# Mutating a minibinder against a bacterial acylphosphatase

The binder covers a patch of bacterial acylphosphatase where a glycine-rich loop runs into a helix bearing a tryptophan and arginines, flanked by strands and another loop. Everything said here about structure and binding comes from computed predictions, not measurements.

Target: MKGTRWLFSGRVQGVGFRWTCAERARLLGLDGWVRNLPDGRVEVLAQGPAGLVRQLLDHMKSNPGSIHVDTVTESPEPAEPAEPGFRVRR

Starting binder, 89 residues: MNLSKEEREKVAKKFIKLIEKYIEKAKKKGQDESAEGLELFKEDIESNLKRGYPEEDLIADYKHVKSINSEELKDFKKEFLEIFKKAVN

Predicted complex (target, then binder):
């Protein structure tokens, strides 16, 4: 399965993005991680079946709670079978 | 709403104390994902408090907590919303 990397811009830090993202990704059985970047964006790596990876993206773009996504930059991630599970990184 | 910066900062500190209480409870019950989520929420509020806890962050935190559907966090949600309600009324 392919990995995908996203950079989310908007009202995405300080609004529960990491918690919401990790919770949804775990429900979907995805591997990867989420972290806050110093520039105010949030970076997400998601790895798993393409349909489920897309569902995570669609969920976060639906502005759940007080999250407000302005833009998303998507790039392919080279396959890296590092660690199972979805986690929050620093 | 018509809360001063000082009043908003007091509310944020009440939220942080409540979150700390429920982090400890979740850890004792082995509810690791709930504890992690609460730790992330605490970090978010602490970061926003450094900027004076603007009204939009107070509203965002209210909306975030209203969206919680976890049975493990049911009591936390109730107590959080009670604090919010008292602060804005």
């Amino acid at each position: 399965m392919k990995g995908t990397r996203w950079l989310f811009s908007g009202r995405v830090q300080g609004v529960g993005f990491r918690w919401t993202c990790a919770e949804r990704a775990r429900l979907l059985g995805l591997d990867g991680w989420v972290r806050n970047l110093p520039d105010g964006r949030v970076e997400v790596l998601a790895q798993g079946p393409a349909g489920l990876v897309r569902q995570l993206l669609d969920h976060m773009k639906s502005n759940p709670g007080s999250i407000h996504v302005d833009t998303v930059t998507e790039s392919p991630e080279p396959a890296e079978p590092a660690e199972p599970g979805f986690r929050v990184r620093r | 709403m018509n809360l001063s910066k000082e009043e908003r900062e007091k509310v944020a500190k009440k939220f942080i104390k409540l979150i700390e209480k429920y982090i400890e409870k979740a850890k004792k019950k082995g509810q690791d994902e709930s504890a992690e989520g609460l730790e992330l929420f605490k970090e978010d509020i602490e970061s926003n408090l450094k900027r004076g806890y603007p009204e939009e962050d107070l509203i965002a935190d209210y909306k975030h907590v209203k969206s919680i559907n976890s049975e493990e966090l049911k009591d936390f949600k109730k107590e959080f919303l009670e604090i919010f309600k008292k602060a804005v009324n």

Each step mutates the current lead, the best design so far. Target residues are labelled as such; all others are the binder's.

## Step 1: E33V, F41W, E43Q

In helix 2, E33 rests against target R26, F41 against target W19, and E43 forms salt bridges with target R18 and R90. For this variant, binding probably deteriorates sharply. No reliable complex emerges; the lost charges or the bulkier ring could be responsible.

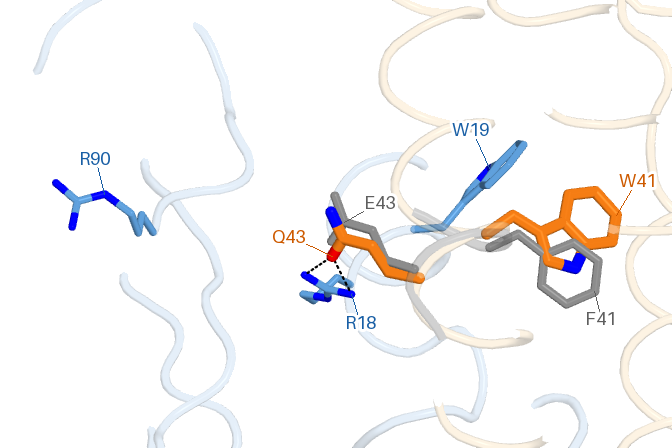
E43Q and F41W near target R18, W19 and R90, with old side chains gray, new ones orange and target residues blue. Only one of the repeated predictions is pictured each time, with dashes for its possible hydrogen bonds; the text goes by what most predictions agree on, which may be fewer bonds.

## Step 2: H64F, I68L

H64 in helix 3 and I68 in the following loop both lean on target W19. In the model, the variant outperforms the starting design and becomes the current lead. Both replacements keep that contact, and F64 also reaches target G16. A nonpolar ring plausibly suits the tryptophan and exposed glycine, though either mutation could supply the gain.

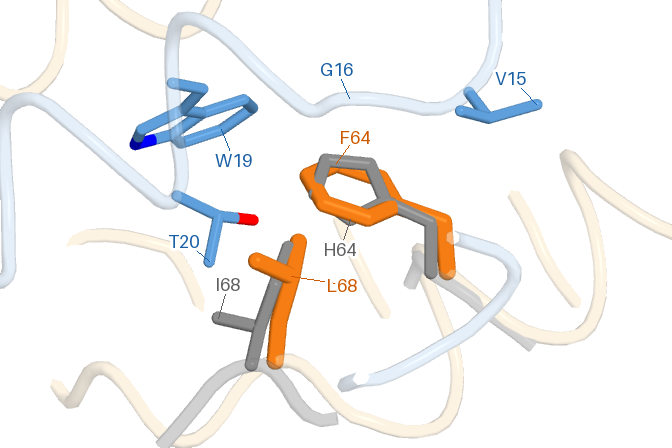
H64F and I68L near target V15, G16, W19 and T20.

## Step 3: E36D, G37F, E55A, K85E

E36 pairs with target R26, G37 grazes target W19, and E55 and K85 make no lasting target contact. Predicted binding is judged far worse. The shorter D36 loses its salt bridge. F37 settles on target W19, but F41 and F64 leave it and L40 leaves target R18, suggesting that the new ring crowds the interface.

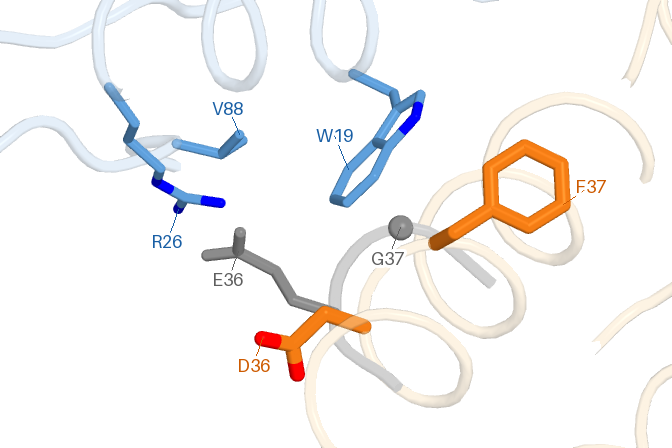
E36D and G37F near target W19, R26 and V88.

## Step 4: E36M, E56D, D57Q, F64I

E36 pairs with target R26, E56 and D57 with target R11, and F64 covers target G16 and W19. Predicted affinity comes out behind. Those salt bridges vanish, though D56 keeps a backbone hydrogen bond. I64 shifts to target V15, and D44 loses its bond to target G16. Lost charge pairing and ring packing probably both contribute.

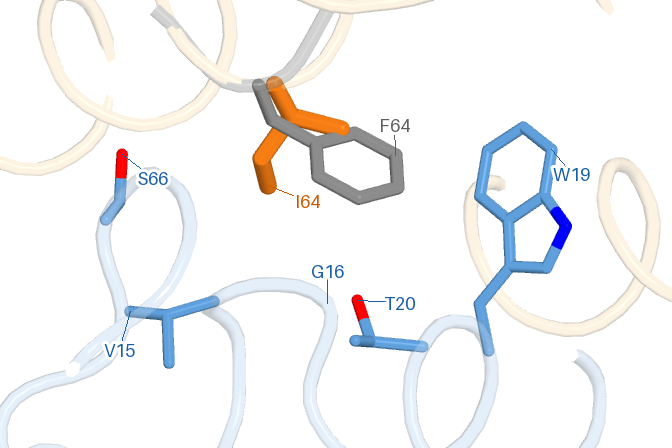
F64I near target V15, G16, W19, T20 and S66.

## Step 5: L38A, L40N, D61A, K63L

L40 sits against target R18, W19 and V88, while L38, D61 and K63 brush target W19, G14 and S66, respectively. Per the model, these mutations severely impair recognition. New contacts appear, including A38 on target W19 and L63 on target G65, but N40 and L68 both leave the tryptophan. Thinner hydrophobic cover there may be the cost.

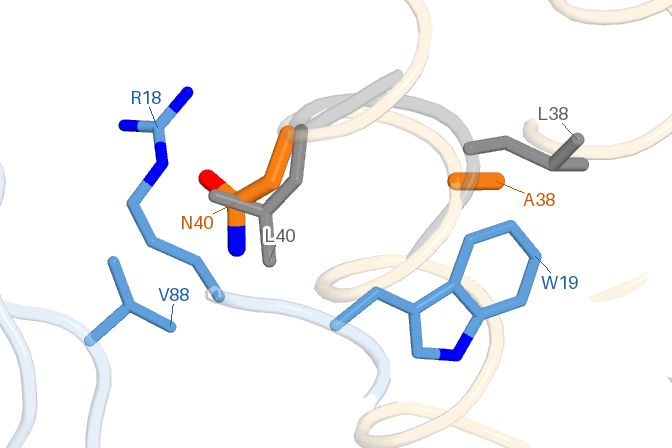
L40N and L38A near target R18, W19 and V88.

## Step 6: E36P, L38Y, L40F

E36 pairs with target R26, L38 grazes target W19, and L40 lies against target R18, W19 and V88. Modeling suggests a large loss of affinity, with no dependable docked arrangement. Proline could distort helix 2, and the larger rings may not fit.

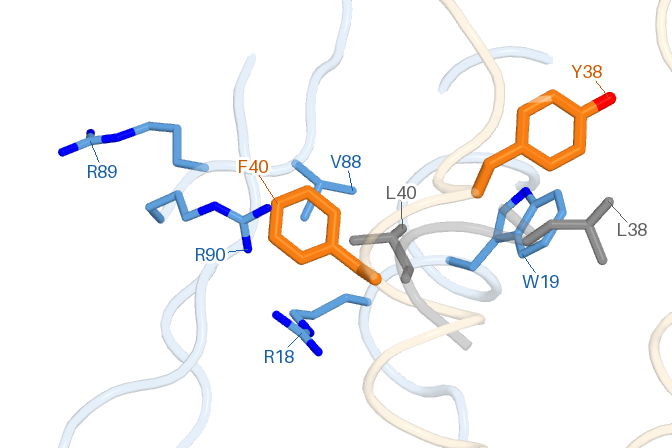
L40F and L38Y near target R18, W19, V88, R89 and R90.

## Step 7: I19A, S34A, F41H, P54K

F41 rests on target W19; I19, S34 and P54 have no steady partner on the target. Binding probably improves, and this becomes the current lead. H41 still lies against the tryptophan and the others remain out of contact, so contacts don't explain the gain. Alanine at 34 might stabilize helix 2.

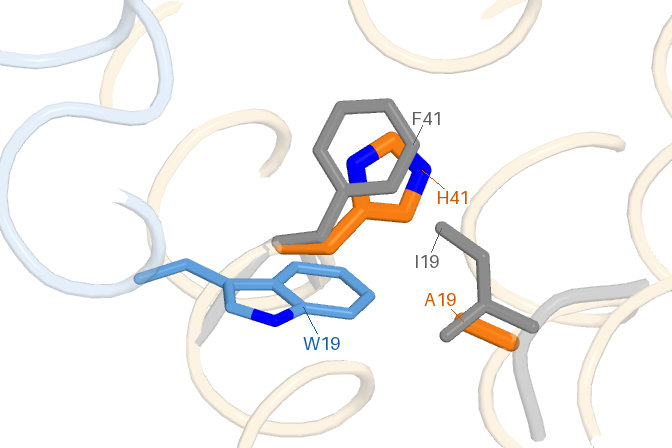
F41H and I19A, with target W19.

## Step 8: E33L, E43Y

E33 now only skims target R26, while E43 bridges target R18 and R90. The variant badly underperforms the current lead in the prediction and finds no convincing placement. Removing the acid between the arginines is the likelier cause, though it isn't tested alone.

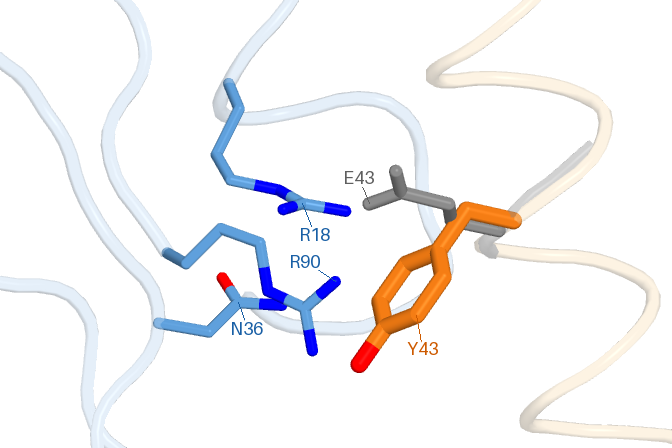
E43Y near target R18, N36 and R90.

## Step 9: L40D, A60D, K63E

L40 contacts target R18, W19 and V88. A60 lightly touches target R11, V15 and S66, and K63 brushes that serine. Modeled binding is judged much worse. D40 gains salt bridges to target R18 and R90, and D60 to target R11, but D40 leaves target W19 and E63 loses contact. Extra charge pairs apparently cannot replace the leucine's packing.

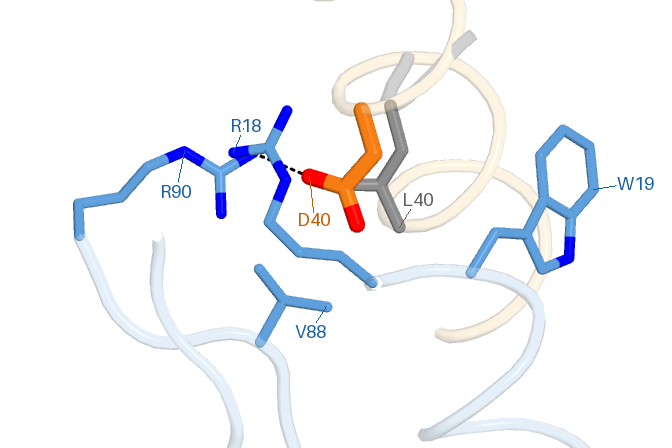
L40D near target R18, W19, V88 and R90.

## Step 10: L38S, N48Q, F64Y

L38 grazes target W19, N48 hydrogen-bonds to the backbone of target G14, and F64 covers target G16 and W19. Predicted affinity comes out far behind, and the pose is uncertain. A longer amide might miss the backbone, or the tyrosine hydroxyl might be awkward to bury.

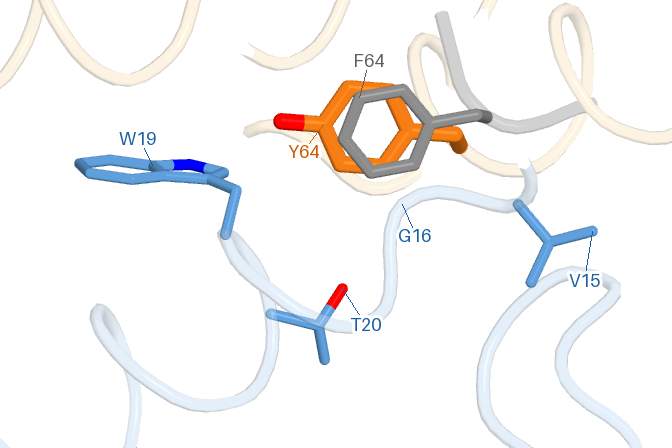
F64Y near target V15, G16, W19 and T20.

## Step 11: R8K, L40D

R8 in helix 1 has no stable target contact; L40 touches target R18, W19 and V88. Per the model, the pair greatly impairs recognition. D40 keeps target V88 and pairs with target R90, but abandons target R18 and W19. Since K8 is conservative and also out of contact, this is the clearest hint that position 40 needs a nonpolar side chain.

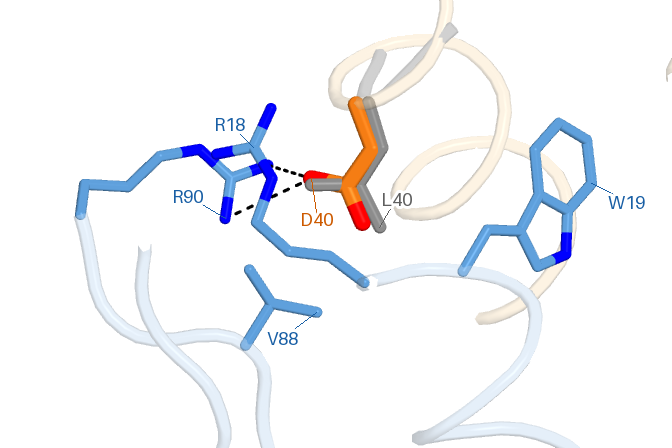
L40D beside target R18, W19, V88 and R90.

## Step 12: L40I, D44N, A60R, F64Y

D44 touches target G14, bonds to the backbone of target G16 and pairs with target R18. L40 and F64 flank target W19, and A60 skims target R11, V15 and S66. Modeling suggests a steep drop in affinity, without a trustworthy complex. Removing an acid and adding arginine plausibly clashes with this positive surface.

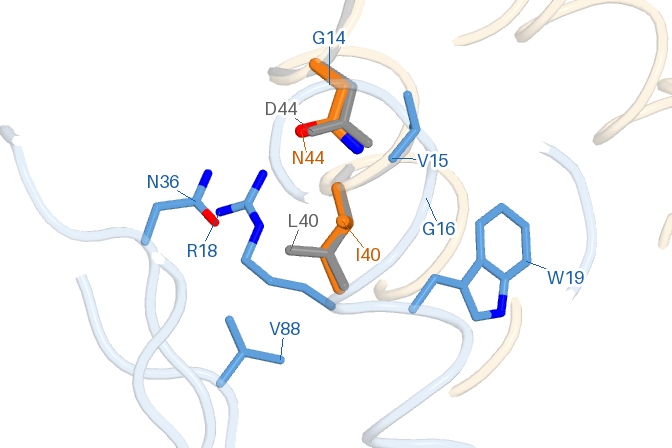
L40I and D44N, with the variant laid onto the earlier design's pose, near target G14, V15, G16, R18, W19, N36 and V88.

## Step 13: H41L, E43Q, D44L

H41 leans on target W19, E43 and D44 both pair with target R18, and D44 also holds the glycine-rich loop. Binding probably deteriorates greatly, and no clear pose forms. Neither replacement acid position is charged, and leucine's side chain cannot hydrogen-bond to the loop, which may explain it.

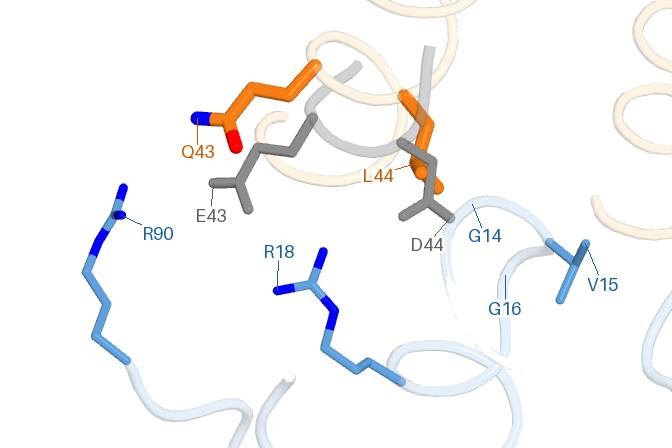
D44L and E43Q near target G14, V15, G16, R18 and R90.

## Step 14: E33W, E43Q, F64S

E33 skims target R26, E43 bridges target R18 and R90, and F64 covers target G16 and W19. As modeled, the variant heavily underperforms the current lead. W33 rests on target R26, but Q43 keeps only a hydrogen bond to target R18, S64 leaves the tryptophan, and E56 and D57 lose contacts with target R11. Those losses seem to outweigh the added packing.

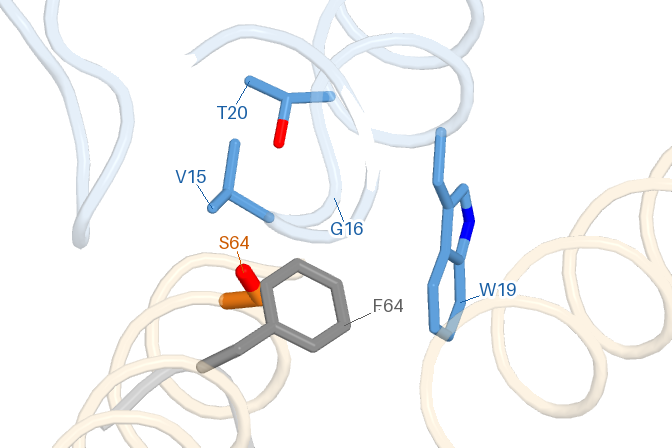
F64S near target V15, G16, W19 and T20.

## Step 15: E36R, L40F, E56L, F64Y

E36 pairs with target R26, E56 rests against target R11, and L40 and F64 flank target W19. Predicted binding is judged far worse, with no credible complex. R36 would face a like charge, and F40 and Y64 recur from earlier poorly scoring variants, so blame can't be assigned.

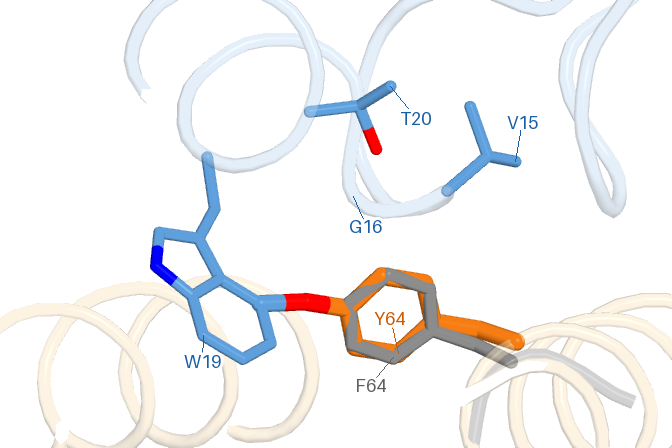
F64Y beside target V15, G16, W19 and T20.

## Step 16: Q31L, E33A, L81F

E33 brushes target R26, while Q31 in a loop and L81 in helix 4 make no persistent target contact. Predicted affinity comes out ahead, giving a new current lead. None of the replacements steadily touches the target, so the E33 contact looks dispensable. The gain may lie in the binder's own fold, but the contacts don't show why.

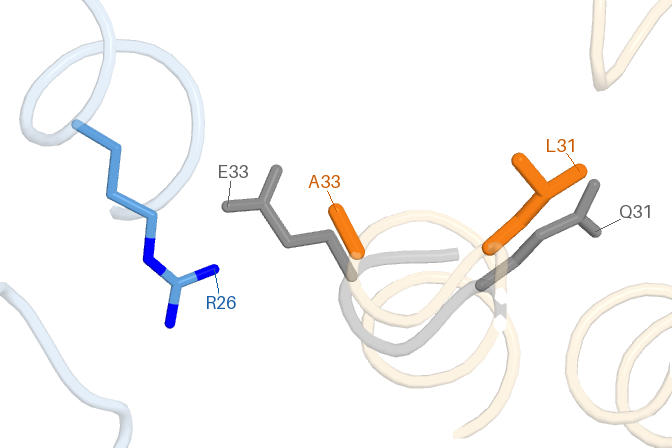
E33A and Q31L, with target R26.

## Step 17: E36A, L38F, D57P, S67E

E36 and D57 pair with target R26 and R11, respectively, L38 now rests on target W19, and S67 grazes target G65. Per the model, recognition suffers severely. F38 keeps its contact and E67 bonds to the backbone of target G65, but both salt bridges disappear, as does A60's backbone bond to target S66. Proline may also disturb helix 3.

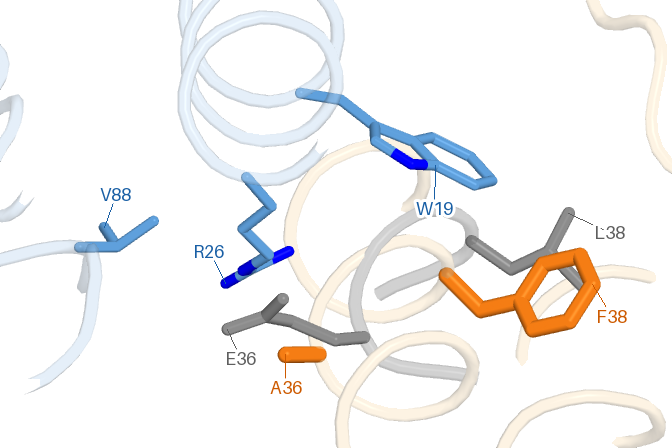
L38F and E36A near target W19, R26 and V88.

## What this target wants

The best design comes from step 16 and carries I19A, Q31L, E33A, S34A, F41H, P54K, H64F, I68L and L81F. It is predicted to bind far better than the start, with a confidently modeled interface.

Final binder: MNLSKEEREKVAKKFIKLAEKYIEKAKKKGLDAAAEGLELHKEDIESNLKRGYKEEDLIADYKFVKSLNSEELKDFKKEFFEIFKKAVN

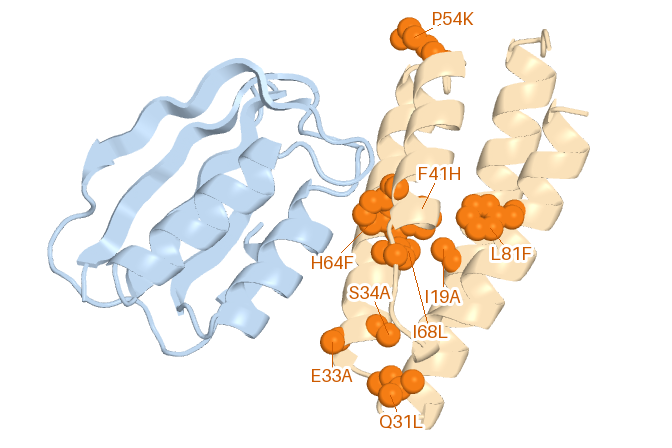
The final complex, with the target pale blue, the binder pale orange and side chains that differ from the start as orange spheres.

The predictions favor close packing around target W19, supplied by L38, L40, H41, F64, L68 and L73. Leucine looks best at 40, where polar replacements lose the tryptophan and variants with isoleucine or phenylalanine find no reliable pose. At 64, phenylalanine is favored: isoleucine and serine lose the tryptophan, and every tyrosine variant scores poorly.

Around that patch, they favor acids facing the target's arginines: E36 for target R26, E43 and D44 for target R18, and E56 and D57 for target R11. D44 and N48 also supply short polar side chains that bond to the glycine-rich loop's backbone, while A60 and K63 meet target S66.

They disfavor neutralizing those acids, putting charge at 40, adding bulk at 37, and placing proline in the binding helices. Every mutation is tested alongside others, so these preferences remain inferences.